# Mutations in an antibody Fv against a Bradyrhizobium DUF6894 family protein

The target, a DUF6894 family protein from an unclassified Bradyrhizobium (possibly one domain of it): MPRYVFRIRQGTYSSDVHVDLADHDAAWHEGAKVCSDLIRDVVEDLKDSPEWRLEVSDEADEPLYLFRLTAETFKKE

The starting Fv, with heavy (HC) and light (LC) chains each numbered sequentially: VH: QVQLVQSGAEMKKPGSSVKVSCKASGGNFKLSIIDWVRQAPGQGLEWMGGIHVLLNVAKYAEKFQGRLTITADRATNTAYMELSSLRFEDTAIYYCAREFFDSKRQIDLYYWGQGTLVTVSS VL: DIVMTQSPLSLPVTPGEPASISCRSNQSLVDSAGRNRLNWYLQRPGQSPQVLIYFATNRLPGVPDRFSGSGSGTDFTLKISRVEAEDVGVYYCMQDLDMTGTFGPGTKVDIK

Co-folded model of the target and the binder:
Amino acid sequence: MPRYVFRIRQGTYSSDVHVDLADHDAAWHEGAKVCSDLIRDVVEDLKDSPEWRLEVSDEADEPLYLFRLTAETFKKE
Amino acid sequence: QVQLVQSGAEMKKPGSSVKVSCKASGGNFKLSIIDWVRQAPGQGLEWMGGIHVLLNVAKYAEKFQGRLTITADRATNTAYMELSSLRFEDTAIYYCAREFFDSKRQIDLYYWGQGTLVTVSS
Amino acid sequence: DIVMTQSPLSLPVTPGEPASISCRSNQSLVDSAGRNRLNWYLQRPGQSPQVLIYFATNRLPGVPDRFSGSGSGTDFTLKISRVEAEDVGVYYCMQDLDMTGTFGPGTKVDIK
Repeated sequence: MPRYVFRIRQGTYSSDVHVDLADHDAAWHEGAKVCSDLIRDVVEDLKDSPEWRLEVSDEADEPLYLFRLTAETFKKE
Repeated sequence: QVQLVQSGAEMKKPGSSVKVSCKASGGNFKLSIIDWVRQAPGQGLEWMGGIHVLLNVAKYAEKFQGRLTITADRATNTAYMELSSLRFEDTAIYYCAREFFDSKRQIDLYYWGQGTLVTVSS
Repeated sequence: DIVMTQSPLSLPVTPGEPASISCRSNQSLVDSAGRNRLNWYLQRPGQSPQVLIYFATNRLPGVPDRFSGSGSGTDFTLKISRVEAEDVGVYYCMQDLDMTGTFGPGTKVDIK
């Protein structure tokens, strides 16, 4: 079972977890699922920045996928 | 006001199972890591395992592989541990602990439950 | 497996004096973000453990500044600049690299 590293990051925050998944396609779909859950929990934080990131790497720490969660408010003065 | 409240003390017989709950309040439960730590009478702290709630990934100390299960229920903000095939040496206080990142302050916060005494006796 | 050791295992102190506790791991505790995944705990008599310091050096809110952590990689130190009566208890270092955990054996700090 291939091993992947999922890194959730925001500012100084970093949460790294090894996850065993069938293949890269499974890692992509798991990443998308995690991002879907994450955005609901951090929606107010995104209003004021900074972005939230989910980085997915293989066992050799080679980057595979990067998901970025950002929101922008348009304020004109 | 993050709090962790654990279920009450248990009296168990050898060979049975115990399930301890840990209800979290305050903060974002899904961004938590919930750890389970036990302490036998007169002994030090022993990490049993933990769960990354968002990723739904549980990790276990090798000693407990095969008889410990850690889960989290996002609907009730409650984590659980279940330890099967209990032995006399499993008599201990079982703690849950919560690691939580506060994005506003950019710091990690740590909270501990009150502990749950599990006594295994004939 | 990561092995954590502490020295000393018993530390009798006089109030007002400094105290120092060493913690060592058999492998580096630096994570992919460059953080030392080493925490310090205090368990006072009859209480749940509490975290004092995370990432080797960061005090949690409410922890007095007489507590300081230092070190990196495999060697870490907790210092109490002036021990007070409420500081008695057992101090543990704990690694949490890659969402795993290992406590050191603990250092019992007690008043002489």

All structures and effects of mutation described here were computed, not measured.

Mutant 1. HC Q106L replaced a CDR-H3 glutamine that hydrogen-bonded to target Q10 and T12, including the T12 backbone. The mutant ranked worse than the starting design, which remained the incumbent. Leucine only grazed target Q10, T12, S49 and P50, and HC L54 lost its packing against target D37. A hydrocarbon side chain cannot stand in for the amide's hydrogen bonds, which probably explains the decline.

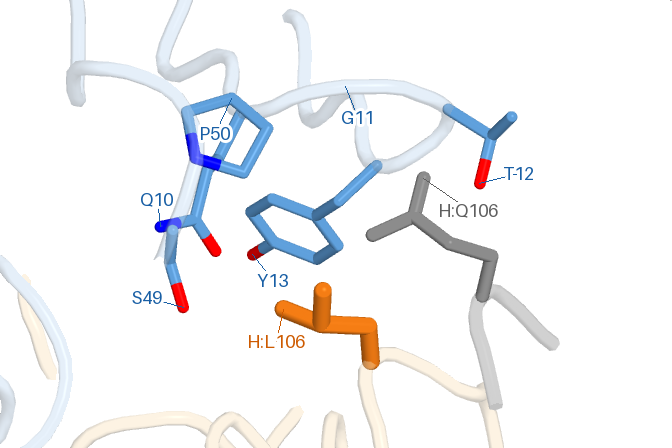
HC Q106L near target Q10, T12, S49 and P50, with the old side chain gray, the new one orange and target residues blue. Only one of the repeated predictions is pictured each time, with dashes for its possible hydrogen bonds; a bond that most other predictions lack is treated as absent in the text.

Mutant 2. HC D108Y changed a CDR-H3 aspartate that made only marginal contact with target Y13. Predicted affinity increased, and this mutant became the incumbent. The tyrosine packed against target Y13 and hydrogen-bonded to the backbone of S14. It seems to have suited this exposed strand by supplying both a broad aromatic face and a polar tip with more reach than aspartate.

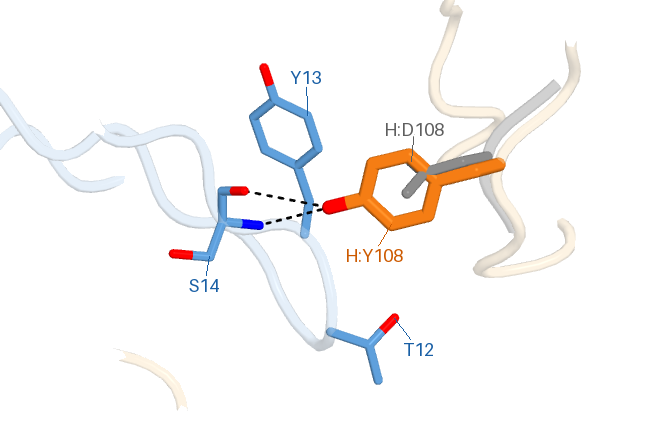
HC D108Y with target T12, Y13 and S14.

Mutant 3. LC D98G removed a CDR-L3 side chain that rested against target H18. The mutant scored level with the incumbent and was not kept. Glycine gave up the H18 contact and merely brushed target D16. Either that packing was worth little, or its loss was offset by removing a negative charge near the acidic D16.

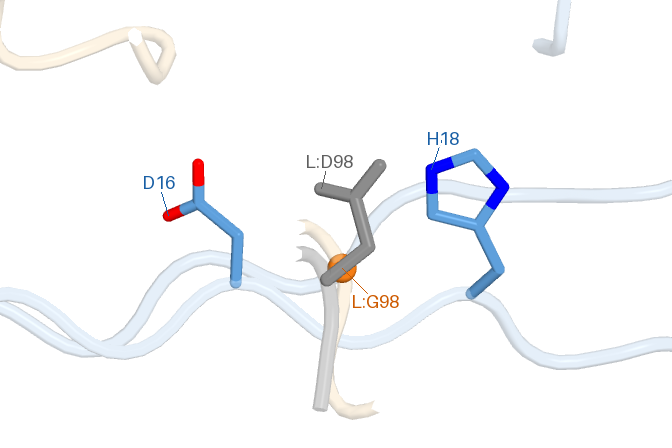
LC D98G with target D16 and H18.

Mutant 4. HC L55F enlarged a CDR-H2 residue that sat against target F6, I8 and V17 on the strands and V34 on a helix. It outperformed the incumbent in silico and replaced it. Phenylalanine kept the same hydrophobic partners and probably filled the space among them more completely. In CDR-H1, HC L31 gained packing on target L38, while HC N28 traded its packing and backbone hydrogen bond with target D41 for a bond to that side chain. HC K30 also no longer lay close to the like-charged target R40.

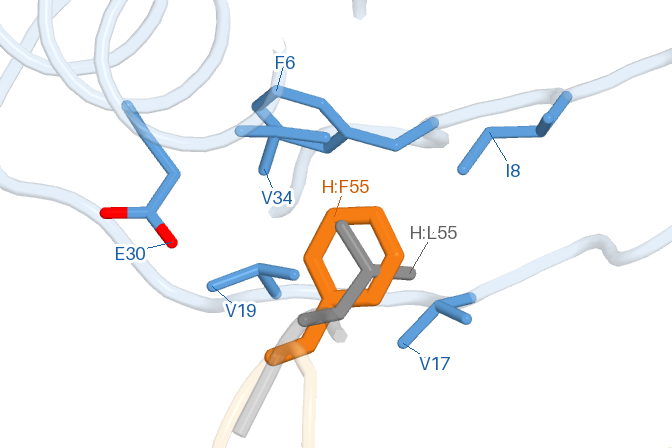
HC L55F among target F6, I8, V17, V19, E30 and V34.

Mutant 5. HC L109G stripped the side chain from a CDR-H3 position with no consistent target contact. The ranking was essentially unchanged, so the incumbent stayed. Glycine made no lasting contact either. LC R35 picked up packing and a backbone hydrogen bond at target S14, but these brought no discernible benefit.

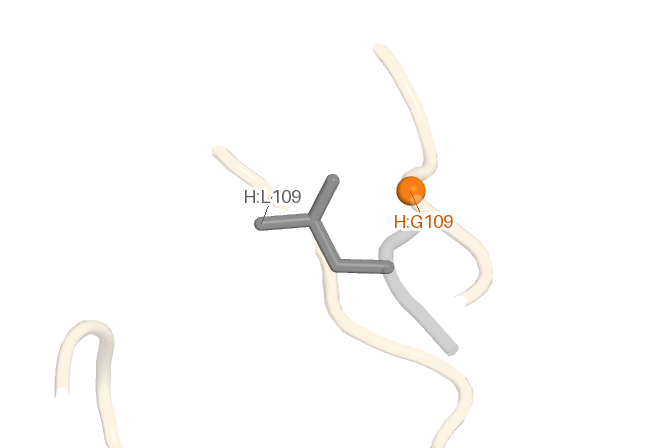
HC L109G, with no target residue near enough to be drawn.

Mutant 6. HC F100H + HC R105K + HC L109G altered three CDR-H3 residues, none of which held a steady contact with the target. The combination scored above the incumbent, and all three mutations were carried forward. The new residues also stayed off the target, and the changes appeared elsewhere. HC N28 and K30 packed on target D41, and HC L31 moved from target L38 to W52. HC V57 lost target V19, and HC S103 lost its hydrogen bond to target D45. An indirect effect on loop shape is plausible, but the contacts do not establish it. L109G had been neutral alone, and no single mutation can be credited.

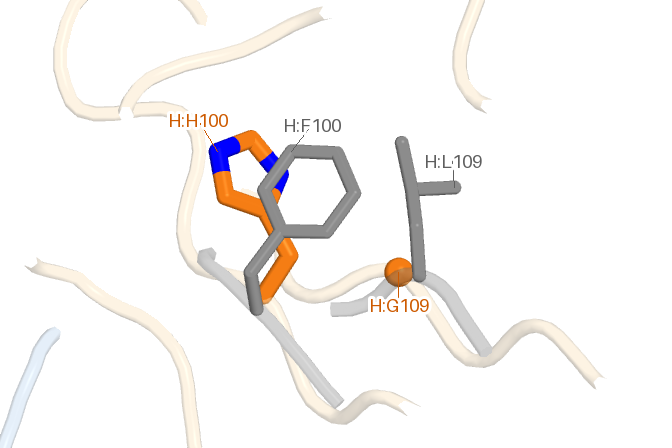
HC F100H and HC L109G, with no target residue within drawing range.

Mutant 7. HC Y108H put a smaller ring in place of the tyrosine that packed on target Y13 and bonded to the S14 backbone. Predicted affinity decreased sharply, and the tyrosine was retained. Histidine made only glancing contact with target T12 and Y13, and the backbone of HC Q106 lost its hydrogen bond to T12. Like the original aspartate, histidine was apparently too short to engage both Y13 and S14.

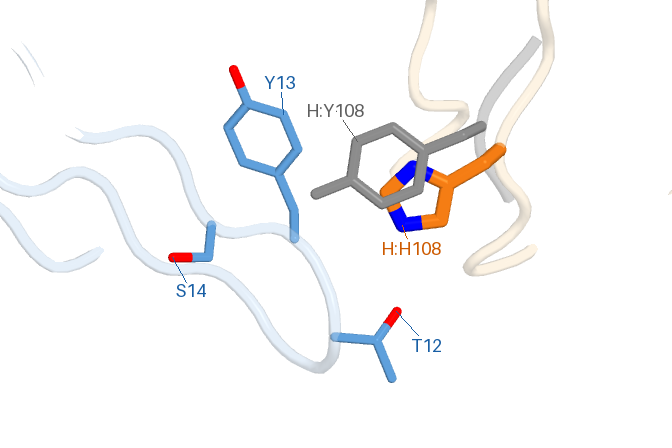
HC Y108H beside target T12, Y13 and S14.

Mutant 8. HC F55L restored the starting residue where phenylalanine now touched target F6, I8, V17, V34 and L54. This mutant ranked worse than the incumbent and was dropped. Leucine held the other partners but did not reach target L54. New packing of HC V57 on target V19 and a hydrogen bond from HC K59 to the target H18 backbone did not compensate. Phenylalanine was thus favored in two backgrounds, consistent with a pocket that leucine underfills.

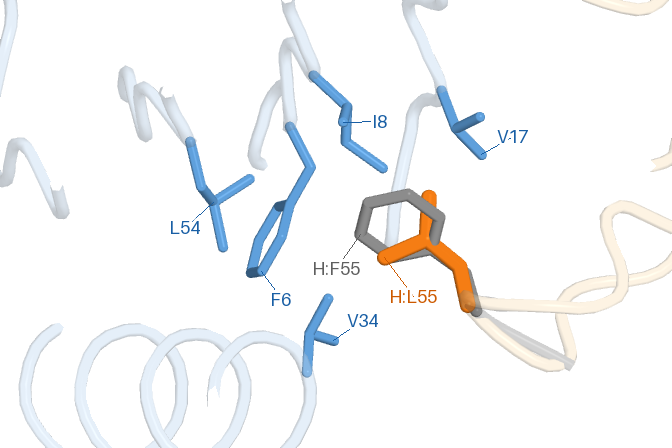
HC F55L among target F6, I8, V17, V34 and L54.

Mutant 9. HC H52Y exchanged a CDR-H2 histidine that hydrogen-bonded to target S15 and packed on V17. It underperformed in silico, leaving the incumbent in place. Tyrosine packed on target I8 and V17 and bonded to Y13 instead of S15, and HC Q106 gained contact with target P50. However, HC K30, L31 and F55 lost their packing on target D41, W52 and L54, respectively. The longer side chain may have gained its own contacts at the cost of unseating its neighbors.

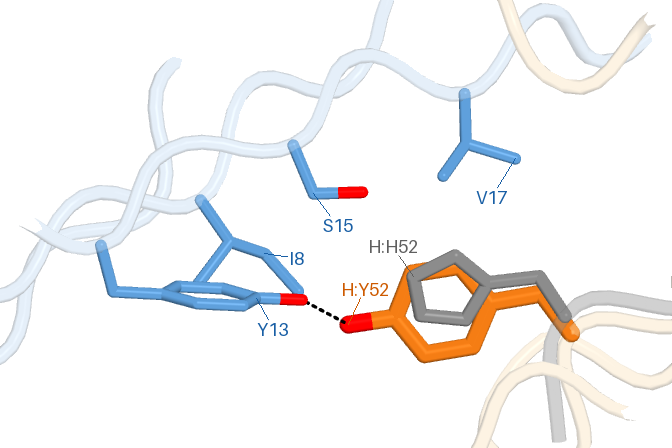
HC H52Y with target I8, Y13, S15 and V17.

Mutant 10. HC L54W + HC Q106H + LC S32E changed three contact sites. HC L54 had packed on target V34, HC Q106 had bonded to target Q10 and T12, and LC S32 in CDR-L1 had bonded to target R7, R9 and D16. The mutant scored far below the incumbent and was discarded. It could not be placed reliably on the target, so its contacts are unknown. Tryptophan might have crowded the helix, histidine might have disrupted the glutamine's bonds, or glutamate might have been repelled by target D16, but these possibilities could not be separated.

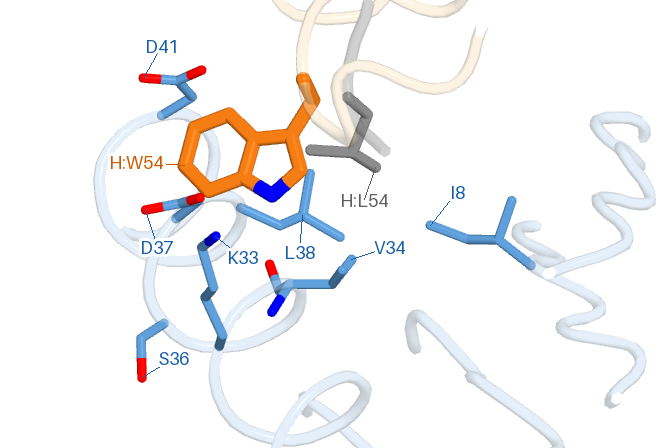
HC L54W laid onto the incumbent's pose, near target K33, V34, D37, L38 and D41.

Mutant 11. HC Q106Y introduced a large polar ring at the glutamine bonded to target Q10 and T12. It ranked far worse, and the incumbent stood. Tyrosine engaged a different site, bonding to target S49 and packing on S49 and P50. CDR-H1 lost its packing on target D41 and W52, although HC L31 gained target L38 and HC V57 gained V19. As with leucine, the likely cost was the lost hydrogen bonding to Q10 and T12, which a bond elsewhere did not replace.

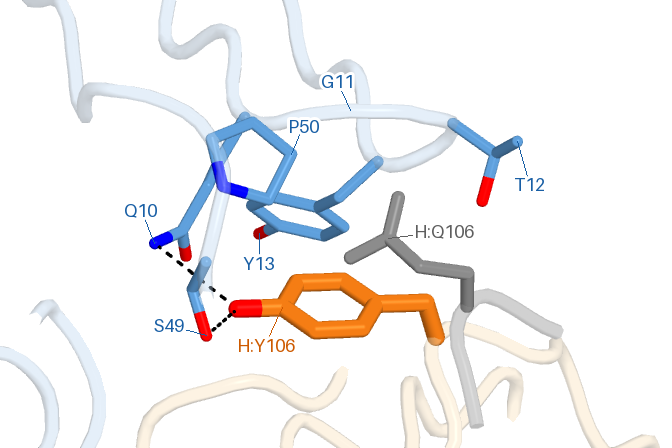
HC Q106Y near target Q10, T12, S49 and P50.

Mutant 12. HC S103A removed the hydroxyl from a CDR-H3 serine that by now only skimmed target Q10 and W52. Predicted affinity decreased, so serine stayed. Alanine lay loosely by target Q10, S49 and P50. HC K104 gained a salt bridge to target D48 and HC Q106 packed on target G11, but Q106 lost its bond to Q10. HC L31 and F55 also came away from target W52 and L54. The serine may have helped position the loop, since its own contacts were too slight to explain the result.

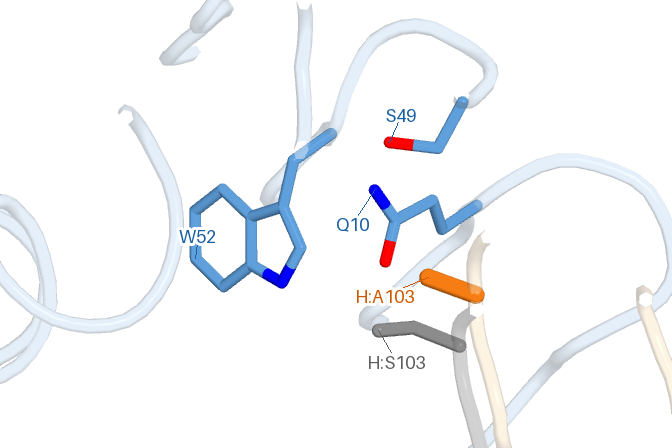
HC S103A with target Q10, S49 and W52.

Mutant 13. HC F101Q placed an amide where a CDR-H3 phenylalanine had packed on target T12 and Y13. The mutant underperformed by a wide margin in silico and was not adopted. Glutamine still touched target Y13 and added a hydrogen bond to the S14 backbone, while HC S103 bonded to target D45 and LC R35 to S14. Packing on T12 disappeared, as did CDR-H1 packing on target D41 and W52. The extra polar contacts were apparently a poor substitute for a rigid aromatic surface.

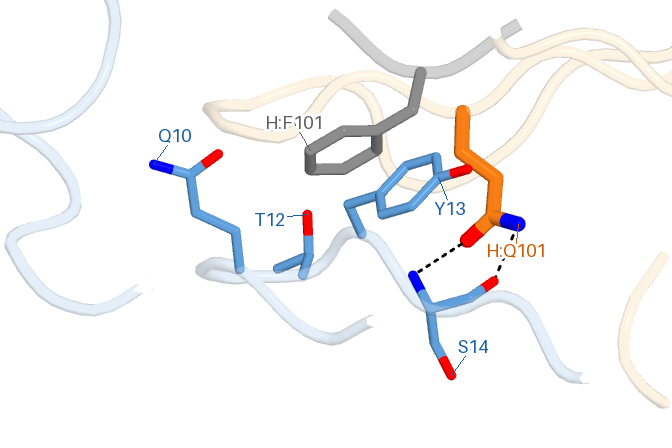
HC F101Q with target Q10, T12, Y13 and S14.

Mutant 14. HC F55Y + HC K59R + HC Y108W modified the phenylalanine in the hydrophobic pocket, a CDR-H2 lysine at the fringe of target H18, and the tyrosine on target Y13 and S14. The combination ranked far below the incumbent, and none of it was kept. HC Y55 gained target V19 but lost I8 and L54, HC R59 bonded to the target H18 backbone, and HC W108 kept target Y13 but lost the S14 bond. A hydroxyl in the nonpolar pocket and a missing one at position 108 are both plausible causes, though neither was tested alone.

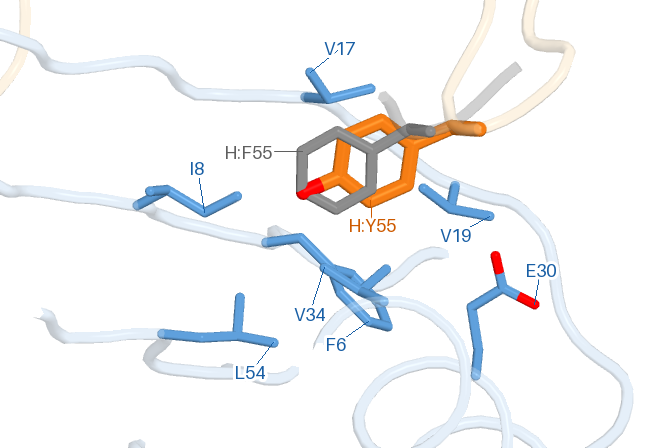
HC F55Y among target F6, I8, V17, V19, V34 and L54.

Mutant 15. HC N56D + HC G109L + LC L60Y changed positions in CDR-H2, CDR-H3 and CDR-L2 that had no persistent target contact. The mutant scored below the incumbent and was set aside. None of the new residues settled on the target. CDR-H1 packing on target D41 and W52 was lost, while HC V57 regained target V19 and HC S103 rebonded to target D45. This largely reversed the shift seen in mutant 6, but the contacts do not show which mutation was responsible.

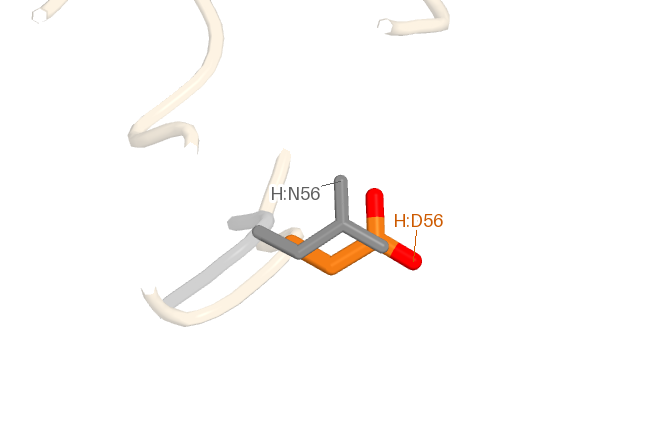
HC N56D, with no target residue close enough to appear.

The best design was mutant 6, carrying HC L55F + F100H + R105K + D108Y + L109G on an unchanged LC. It ranked far better than the starting design and had a confidently predicted interface. Its sequence: VH: QVQLVQSGAEMKKPGSSVKVSCKASGGNFKLSIIDWVRQAPGQGLEWMGGIHVLFNVAKYAEKFQGRLTITADRATNTAYMELSSLRFEDTAIYYCAREHFDSKKQIYGYYWGQGTLVTVSS VL: DIVMTQSPLSLPVTPGEPASISCRSNQSLVDSAGRNRLNWYLQRPGQSPQVLIYFATNRLPGVPDRFSGSGSGTDFTLKISRVEAEDVGVYYCMQDLDMTGTFGPGTKVDIK

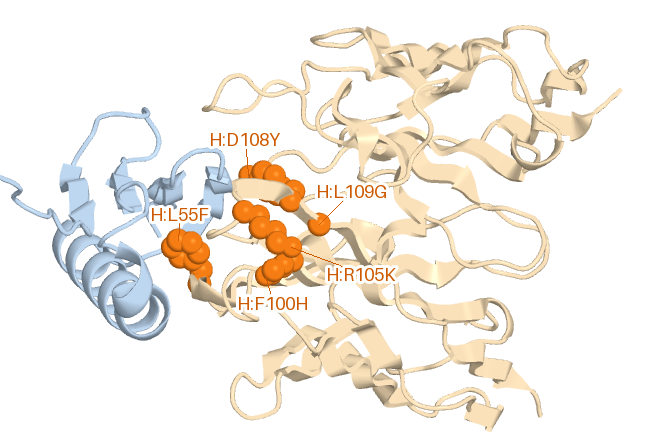
The final complex, with the target pale blue, the Fv pale orange and side chains that differ from the start shown as orange spheres.

The predictions favored a binder that covers two neighboring sites on this target. One is the hydrophobic pocket of target F6, I8, V17, V34 and L54, best filled by phenylalanine at HC 55. The other is the stretch from target Q10 to S14, where the preferred residues were glutamine at HC 106 for hydrogen bonds to Q10 and T12, phenylalanine at HC 101 for packing on T12 and Y13, and tyrosine at HC 108 for both Y13 and the S14 backbone. Histidine at HC 52, bonded to target S15, and serine at HC 103 were also preferred to the alternatives tried.

Around these sites, the final model paired HC N28 and K30 with target D41, HC R74 with target D37, HC L31 with target W52, and LC S32 with target R7, R9 and D16, although none was tested individually. The side chain at LC 98 appeared dispensable. The predictions disfavored smaller residues at HC 55 or 108, loss of the ring at HC 101, and leucine or tyrosine at HC 106, and new contacts elsewhere did not make up for weakening these anchors.